Designing a minibinder against a proteophosphoglycan

The surface this binder covers, on a proteophosphoglycan from Alphaproteobacteria, is a greasy patch formed by a helix and nearby strands and loops, with charged side chains around it.

Target sequence: MAEERRSDMPSQDLDFNGDHPGDCGDLGISIDRQGRWFYHGTPINRKEMVCLFASVMHRAPDGGYLLITPGEMGRIEVEDVPFLAVEMFACGSGRDRVISFRTNMDEMVTVDAEHPLRIETGDGTGEPSPYVMVRNGLEARLTRSVYYDLVSQGWEEERGDEKVYGLWSSGIFFPLGRLDLSD

Starting binder, 67 residues: MPEDLVGQLRLIARLFGRSKDPKIQEARASLMDRVIRVVFGGEGDLPPEEAARTLDRLVAVIRKNQQ

Co-folded model of the target and the binder:
């Protein structure tokens, strides 16, 4: 059994303001549905800064989101998912196709068993919300243009008595549902 | 909508202020001197260009030393 740390320090000492130690709780950071980052409602526009924060982001067991650094842990508010898939790449064809995405944090993700596509149909609005797993419970939502590109590369397959619209990546068929353009 | 560059400086110092990396500690100390002067000295404003340069330096040092 791994030994617990023996030198439990008191609650963490103050580091910036000299105020008080301990659990910082909410960091004041939020990410909206458009992938924009804010600190107490003002924008964080530096990509390098948001990429730095993304590199220390984790999904909490309760489904929330944390930034964790060597001496600090705090919650952030994420309206939907923390990332956007902003570019798509495809190679191969048919069942041998491999689909990859680039996120707005410049991470590359290949759609496979570890990084599945997930289509959320939601509360009956009818329009699907497409997601891809990036890492460790952190997902990216496909932008509308990327989603349209993805759908344009799909096809119908028969599965039982039904036709399912979808596409292959990494040897796995991912259903996209019905493309309802004019009905 | 304008950024709060001083607030962002404070945020990054909070998240990375306990790092034991000497280069991060040096950058944090320099940031603290400037933030203390603005926040507690009643000066009001850190010029936006200076705040931006300080933030960019600090982020670059932290990212380089996370490897």
């Amino acid at each position: 059994m791994a030994e617990e740390r023996r030198s439990d320090m008191p609650s963490q000492d103050l580091d910036f303001n000299g105020d008080h130690p301990g659990d910082c709780g909410d960091l004041g950071i939020s990410i909206d549905r458009q992938g924009r980052w804010f600190y107490h409602g003002t924008p964080i526009n530096r990509k390098e800064m948001v990429c730095l924060f993304a590199s220390v982001m984790h999904r909490a067991p309760d489904g929330g989101y944390l930034l964790i650094t060597p001496g600090e842990m705090g919650r952030i508010e994420v309206e939907d998912v923390p990332f956007l898939a902003v570019e798509m790449f495809a190679c191969g064809s048919g069942r041998d196709r491999v689909i990859s995405f680039r996120t707005n944090m410049d991470e590359m993700v290949t759609v496979d068993a570890e990084h599945p596509l997930r289509i959320e149909t939601g509360d009956g609005t009818g329009e699907p919300s497409p997601y891809v797993m990036v890492r460790n419970g952190l997902e990216a939502r496909l932008t509308r243009s990327v989603y349209y590109d993805l759908v344009s590369q799909g096809w119908e397959e028969e599965r039982g008595d039904e036709k399912v619209y979808g596409l292959w990546s990494s040897g796995i068929f991912f259903p996209l549902g019905r493309l309802d353009l004019s009905d | 909508m304008p950024e709060d560059l001083v607030g962002q400086l404070r945020l990054i110092a909070r998240l990375f202020g306990r790092s034991k990396d000497p280069k991060i500690q040096e950058a944090r100390a320099s940031l603290m001197d400037r933030v203390i002067r603005v926040v507690f000295g009643g000066e009001g404003d850190l010029p936006p260009e200076e705040a931006a340069r300080t933030l960019d330096r600090l982020v670059a040092v932290i990212r380089k030393n996370q490897q």

The binder's first helix lies against target residues including Phe53, Thr69 and Glu72, while its third covers Arg46, Glu48, Met49 and Leu52. All structures and binding effects here are computed predictions, not laboratory measurements. Each trial makes swaps in the parent sequence, the best binder so far.

1. Should we expect glycine 17 to alanine and arginine 28 to glutamate to boost binding? No, expect a steep decline. Neither binder position, in a loop and the second helix respectively, holds a steady target contact before or after, yet the binder shifts. The loop may need glycine's flexibility, though the charge reversal could also matter.

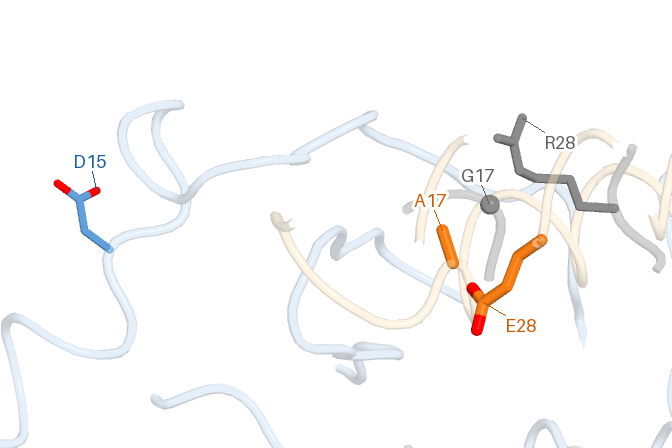
Glycine 17 to alanine and arginine 28 to glutamate, with old side chains gray, new ones orange and target Asp15 blue. Only one of the repeated predictions is pictured each time, with dashes for its possible hydrogen bonds; the text counts only contacts that most of the models share.

2. Do glutamate 3 to aspartate and phenylalanine 16 to leucine compromise binding? Yes, the predicted loss is large. In the parent's first helix, Glu3 hydrogen-bonds to target Asn45 and pairs with Arg46, while Phe16 rests against target Leu52 and Thr69. Smaller side chains may fall short of these partners, but the variant cannot be placed reliably.

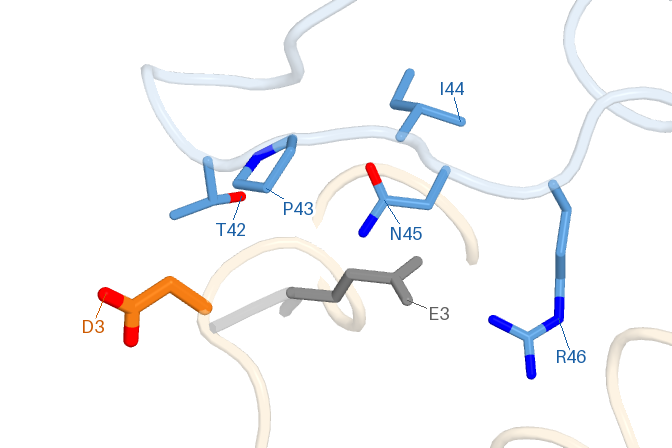
Glutamate 3 to aspartate, overlaid on the earlier pose, with target Pro43, Asn45 and Arg46.

3. Do leucine 15 to phenylalanine, arginine 18 to methionine and phenylalanine 40 to isoleucine favor or disfavor binding? They are predicted to disfavor it. Binder Phe15 keeps leucine's contacts and adds target Met73, while position 18 still only grazes the target and 40 stays clear. The ring may fit less comfortably, but the contacts show no obvious cause.

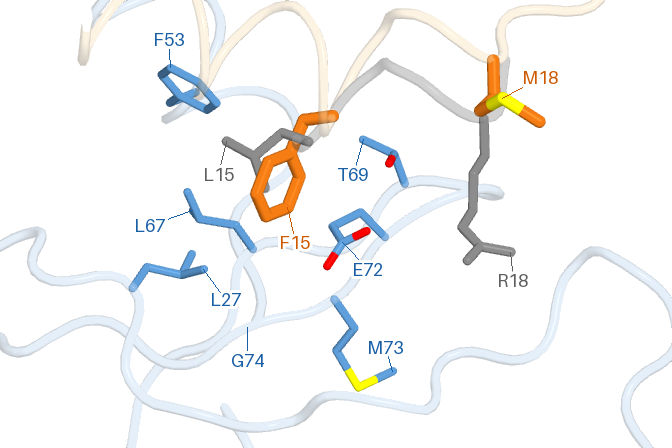
Leucine 15 to phenylalanine and arginine 18 to methionine, with target Phe53, Thr69, Glu72 and Met73.

4. Is the interaction likely to be reinforced by leucine 9 to alanine and alanine 13 to glutamine? Yes, it is predicted to strengthen, and both swaps join the parent sequence. Neither first-helix position steadily touches the target, before or after. Target Leu27 trades contact with binder Leu15 for binder Arg14, which hardly explains the gain.

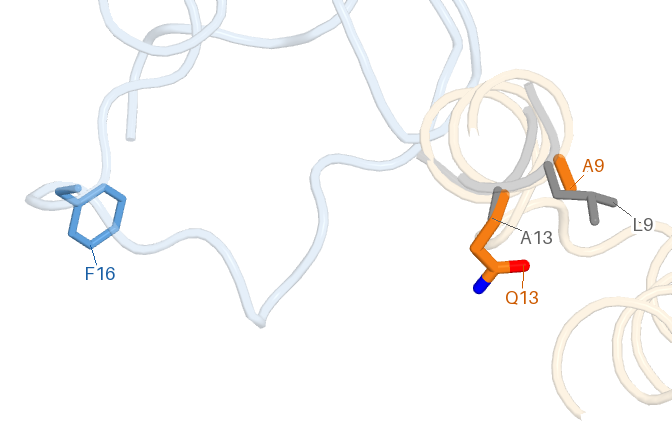
Leucine 9 to alanine and alanine 13 to glutamine, with target Phe16.

5. Should we expect a boost from aspartate 4 to glutamine and proline 47 to serine? No, expect little change, so the parent sequence stays. Binder Gln4 meets target Thr42 as aspartate does, and loop position 47 remains out of contact. Binder Glu3 loses its links to target Asn45 and Arg46, suggesting they are dispensable.

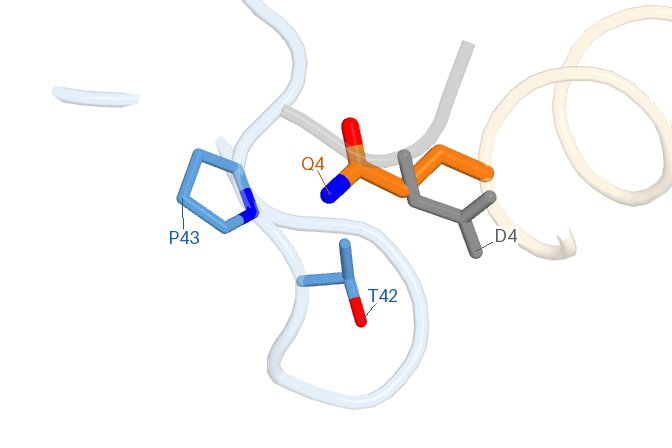
Aspartate 4 to glutamine, with target Thr42 and Pro43.

6. Do methionine 32 to lysine and isoleucine 36 to arginine compromise binding? No, predicted binding roughly matches the parent's, and neither swap is kept. These second-helix positions lie outside the interface in both designs, which may be why positive charges are tolerated.

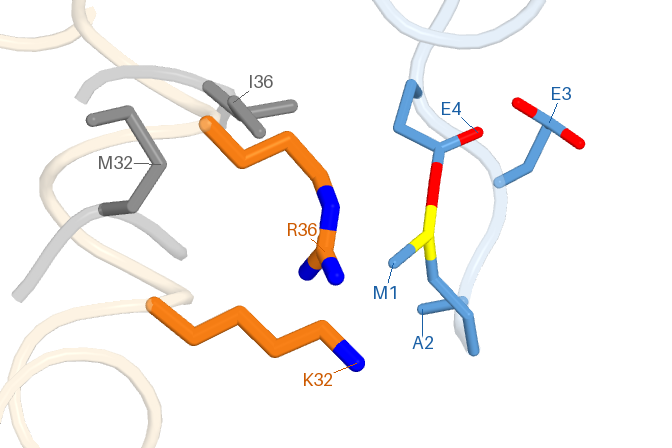
Methionine 32 to lysine and isoleucine 36 to arginine, old binder overlaid on the new pose, with target Met1 through Glu4.

7. Do leucine 31 to alanine and asparagine 65 to glutamate favor or disfavor binding? Neither, by the prediction, so the parent sequence stands. These positions, in the second and third helices, have no lasting target contact in either form. Binder Arg18 slips off target Gly71 at no apparent cost.

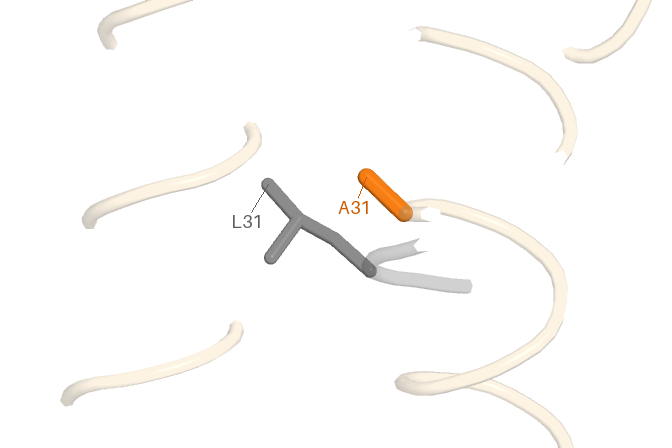
Leucine 31 to alanine, old binder overlaid on the new pose, with no target residue close enough to draw.

8. Are glutamate 3 to aspartate, arginine 14 to lysine and leucine 15 to valine likely to reinforce the interaction? No, they are predicted to undermine it. Binder Asp3 still pairs with target Arg46, but Lys14 loses the salt bridge to target Glu72, which binder Arg18 picks up. The shorter Val15 gains target Leu27 but stops nestling against Leu67, Thr69 and Glu72. Reduced reach is a plausible cause.

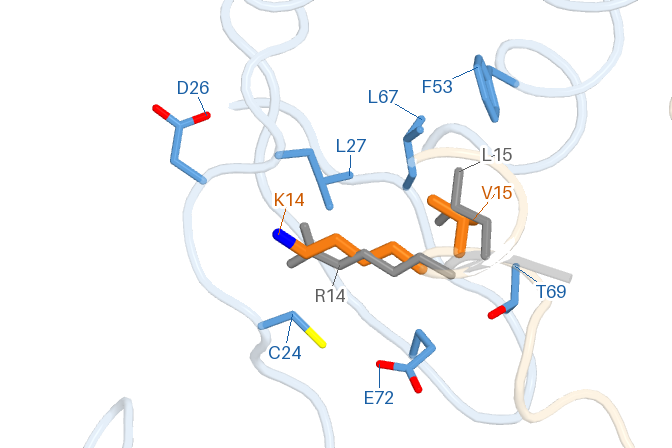
Arginine 14 to lysine and leucine 15 to valine, with target Leu27, Phe53, Thr69 and Glu72.

9. Should we expect leucine 55 to tryptophan and glutamine 66 to phenylalanine to boost binding? No, expect a large drop. In the third helix, Trp55 keeps target Met49 and adds Arg46. In the binder's tail, Phe66 leaves target Leu52 for Val56, Thr69 and Pro70. The added bulk may disturb the fit elsewhere, since binder Arg14 stops lying against target Glu72.

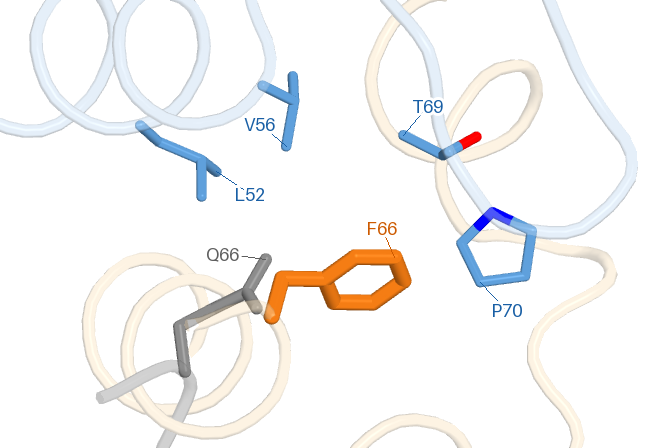
Glutamine 66 to phenylalanine, with target Leu52, Val56, Thr69 and Pro70.

10. Do leucine 5 to glutamine and alanine 52 to isoleucine compromise binding? Yes, severely, according to the prediction. Both original binder residues only brush target Arg46. Isoleucine might crowd that spot, but with no trustworthy placement for the variant, this remains a guess.

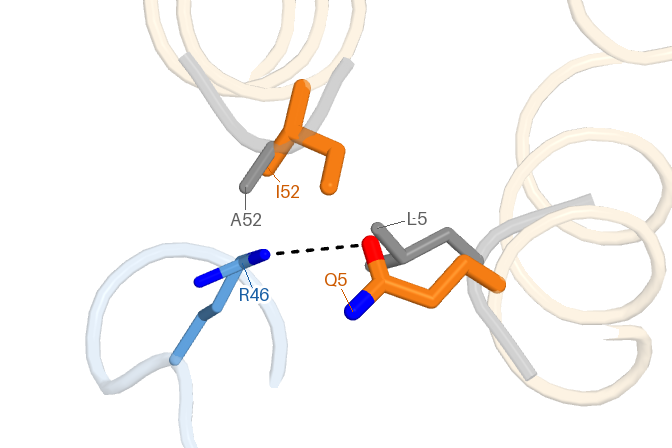
Leucine 5 to glutamine and alanine 52 to isoleucine, with target Arg46.

11. Do methionine 1 to asparagine, methionine 32 to tyrosine and phenylalanine 40 to tyrosine favor or disfavor binding? They strongly favor predicted binding, and all three enter the parent sequence. Binder residue 1 releases target Thr42 and Pro43, and neither tyrosine makes a steady contact. Elsewhere, binder Ala52 gains a backbone hydrogen bond to target Arg46, Leu15 regains target Leu27, and Gln66 reaches target Val56. Freeing the chain's start may let the helices settle, though no swap is tested alone.

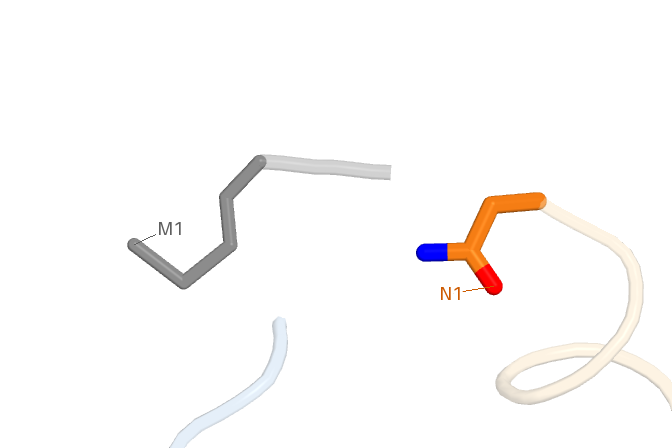
Methionine 1 to asparagine, old binder overlaid on the new pose, with no target residue close enough to draw.

12. Is the interaction likely to be reinforced by arginine 14 to asparagine, isoleucine 62 to valine and glutamine 66 to phenylalanine? No, it is expected to weaken. Short, neutral Asn14 cannot keep the salt bridge to target Glu72, one possible cause. Binder Val62 still meets target Leu52, while Phe66 again leaves it and reaches Thr69 and Pro70.

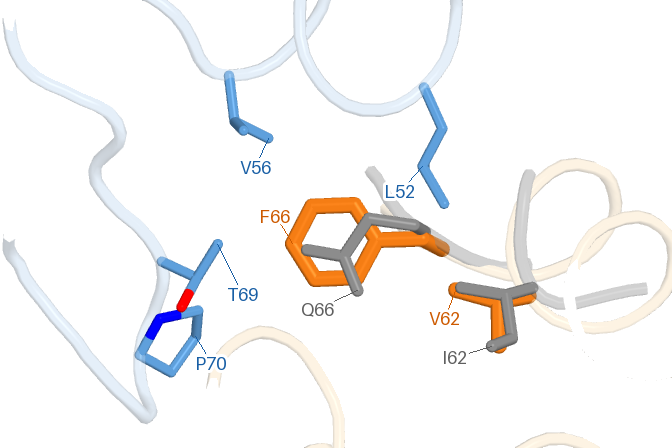
Isoleucine 62 to valine and glutamine 66 to phenylalanine, with target Leu52, Val56, Thr69 and Pro70.

13. Should we expect a boost from glutamine 8 to glycine, tyrosine 32 to lysine and tyrosine 40 to glutamate? No, expect a sharp decline. Binder position 8 loses its hydrogen bond to target Arg46 and most of its contact with Met49, and the binder moves. Glycine may also loosen the first helix. Positions 32 and 40 stay off the target but could contribute indirectly.

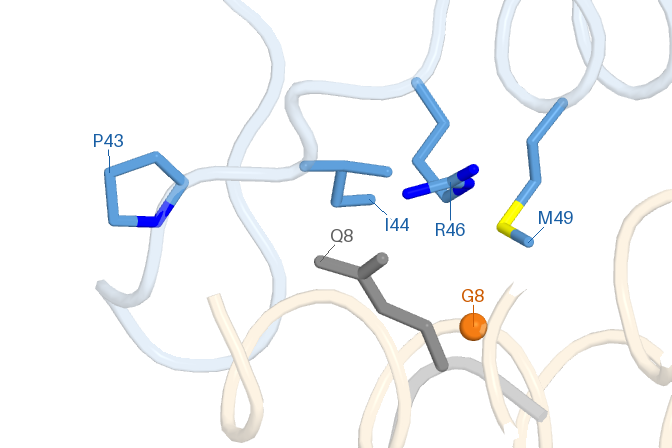
Glutamine 8 to glycine, with target Pro43, Ile44, Arg46 and Met49.

14. Do isoleucine 12 to tyrosine, alanine 52 to glutamate and alanine 60 to arginine compromise binding? Yes, computed binding is far poorer. In the parent, Ile12 sits against target Met49 and Phe53, Ala52 hydrogen-bonds to target Arg46, and Ala60 skims target Glu48. All three replacements are larger and may not fit, although the variant's position is too uncertain to tell.

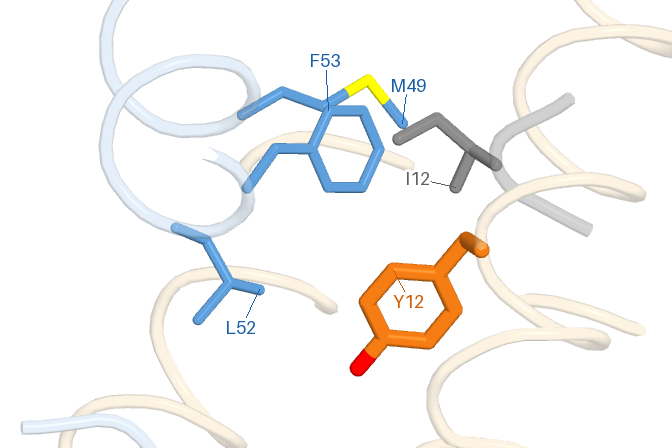
Isoleucine 12 to tyrosine, with target Met49, Leu52 and Phe53.

15. Do aspartate 4 to glutamine and isoleucine 36 to arginine favor or disfavor binding? They disfavor it in the prediction. Binder Gln4 sits more firmly on target Thr42 and Arg36 stays clear, but binder Arg14 and Leu15 lose their packing against target Glu72, as binder Phe16 does against Phe53. Both swaps appear in earlier neutral trials, so context seems to matter.

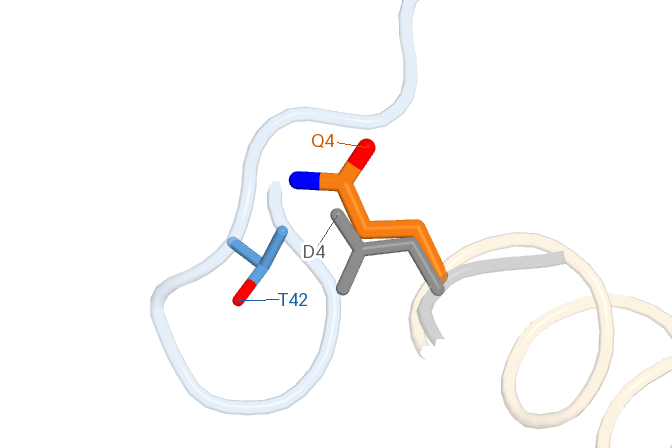
Aspartate 4 to glutamine, with target Thr42.

16. Are proline 2 to aspartate and serine 30 to isoleucine likely to reinforce the interaction? No, expect them to undermine it. Position 30 stays out of contact, while the binder shifts and its Asp2 and Glu3 engage target Pro43. Binder Gln8 loses its hydrogen bond to target Arg46, and binder Phe16 leaves target Phe53. This looks like trading central contacts for peripheral ones.

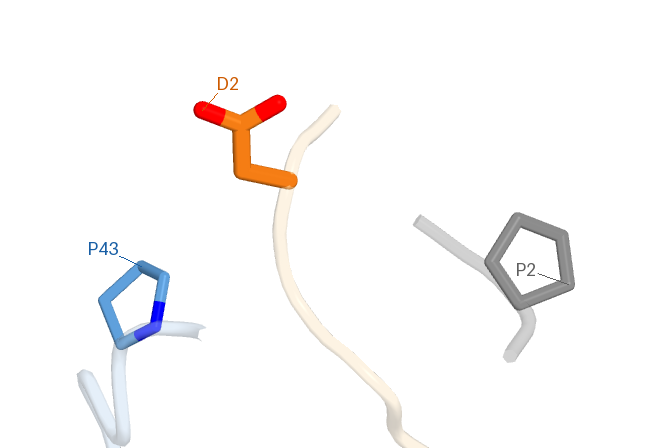
Proline 2 to aspartate, old binder overlaid on the new pose, with target Pro43.

17. Should we expect leucine 5 to tryptophan, serine 19 to isoleucine and valine 59 to serine to boost binding? No, expect a large decline. Binder Trp5 gains packing against target Arg46 and Met49, and Ile19 against Pro70. However, small, polar Ser59 gives up valine's close fit with target Glu48, Met49 and Leu52, and the binder shifts. Uncovering that largely greasy surface may outweigh the gains.

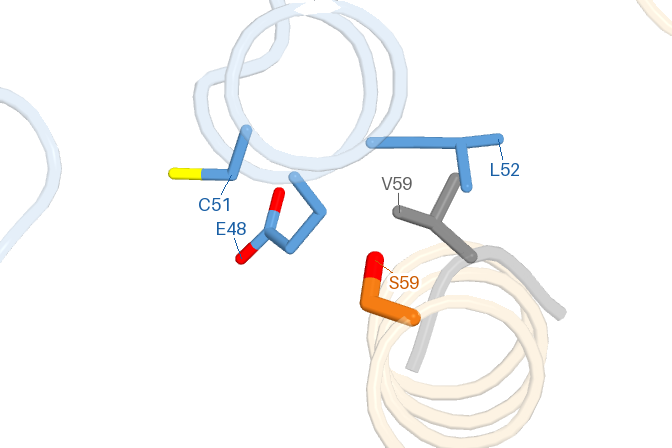
Valine 59 to serine, old binder overlaid on the new pose, with target Glu48, Cys51 and Leu52.

18. Do arginine 14 to alanine, alanine 52 to leucine and arginine 63 to methionine compromise binding? Yes, the predicted damage is large. The binder moves, with Ala14 now meeting the target's Phe16, and the salt bridges to target Glu72 and Glu48 vanish. Binder Leu52 touches target Arg46 without alanine's backbone hydrogen bond. These lost polar links probably contribute.

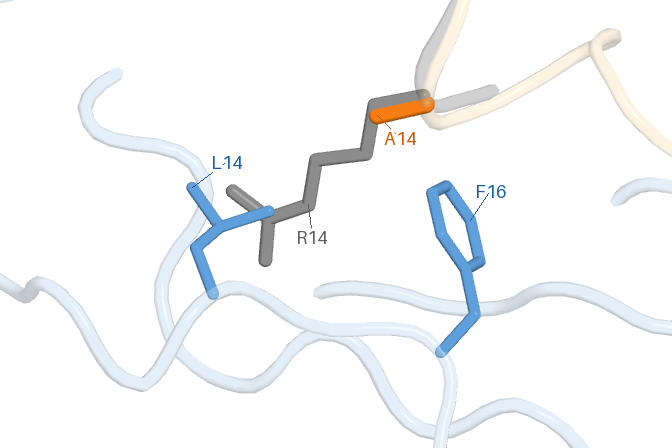
Arginine 14 to alanine, old binder overlaid on the new pose, with target Leu14 and Phe16.

The best design comes from trial 11 and also carries the swaps from trial 4. It is predicted to bind far better than the start, with a confidently modeled interface, although none of its five new residues steadily touches the target.

Final sequence: NPEDLVGQARLIQRLFGRSKDPKIQEARASLYDRVIRVVYGGEGDLPPEEAARTLDRLVAVIRKNQQ

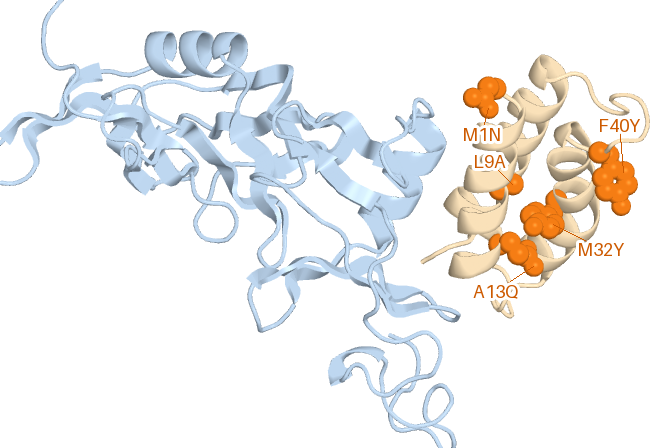
The final complex, with the target pale blue, the binder pale orange and side chains that differ from the start as orange spheres.

What does this target want? The predictions favor a hydrophobic center: binder Leu11, Ile12, Leu15 and Phe16 around target Phe53, and binder Leu55, Val59 and Ile62 along target Met49 and Leu52. Around it they favor complementary charges, with binder Arg14 facing target Glu72, Arg63 facing target Glu48 and Asp56 facing target Arg46. That target arginine also hydrogen-bonds with binder Gln8 and the small Ala52.

Because the swaps come in groups, the warnings are tentative. Designs fare worse in the predictions when they replace binder Arg14, resize Leu15, enlarge Ala52, shrink Gln8 or Val59, or put phenylalanine at 66. Extra contacts near the binder's start bring no evident reward. The predictions favor preserving the central contacts and exploring the positions around and behind them.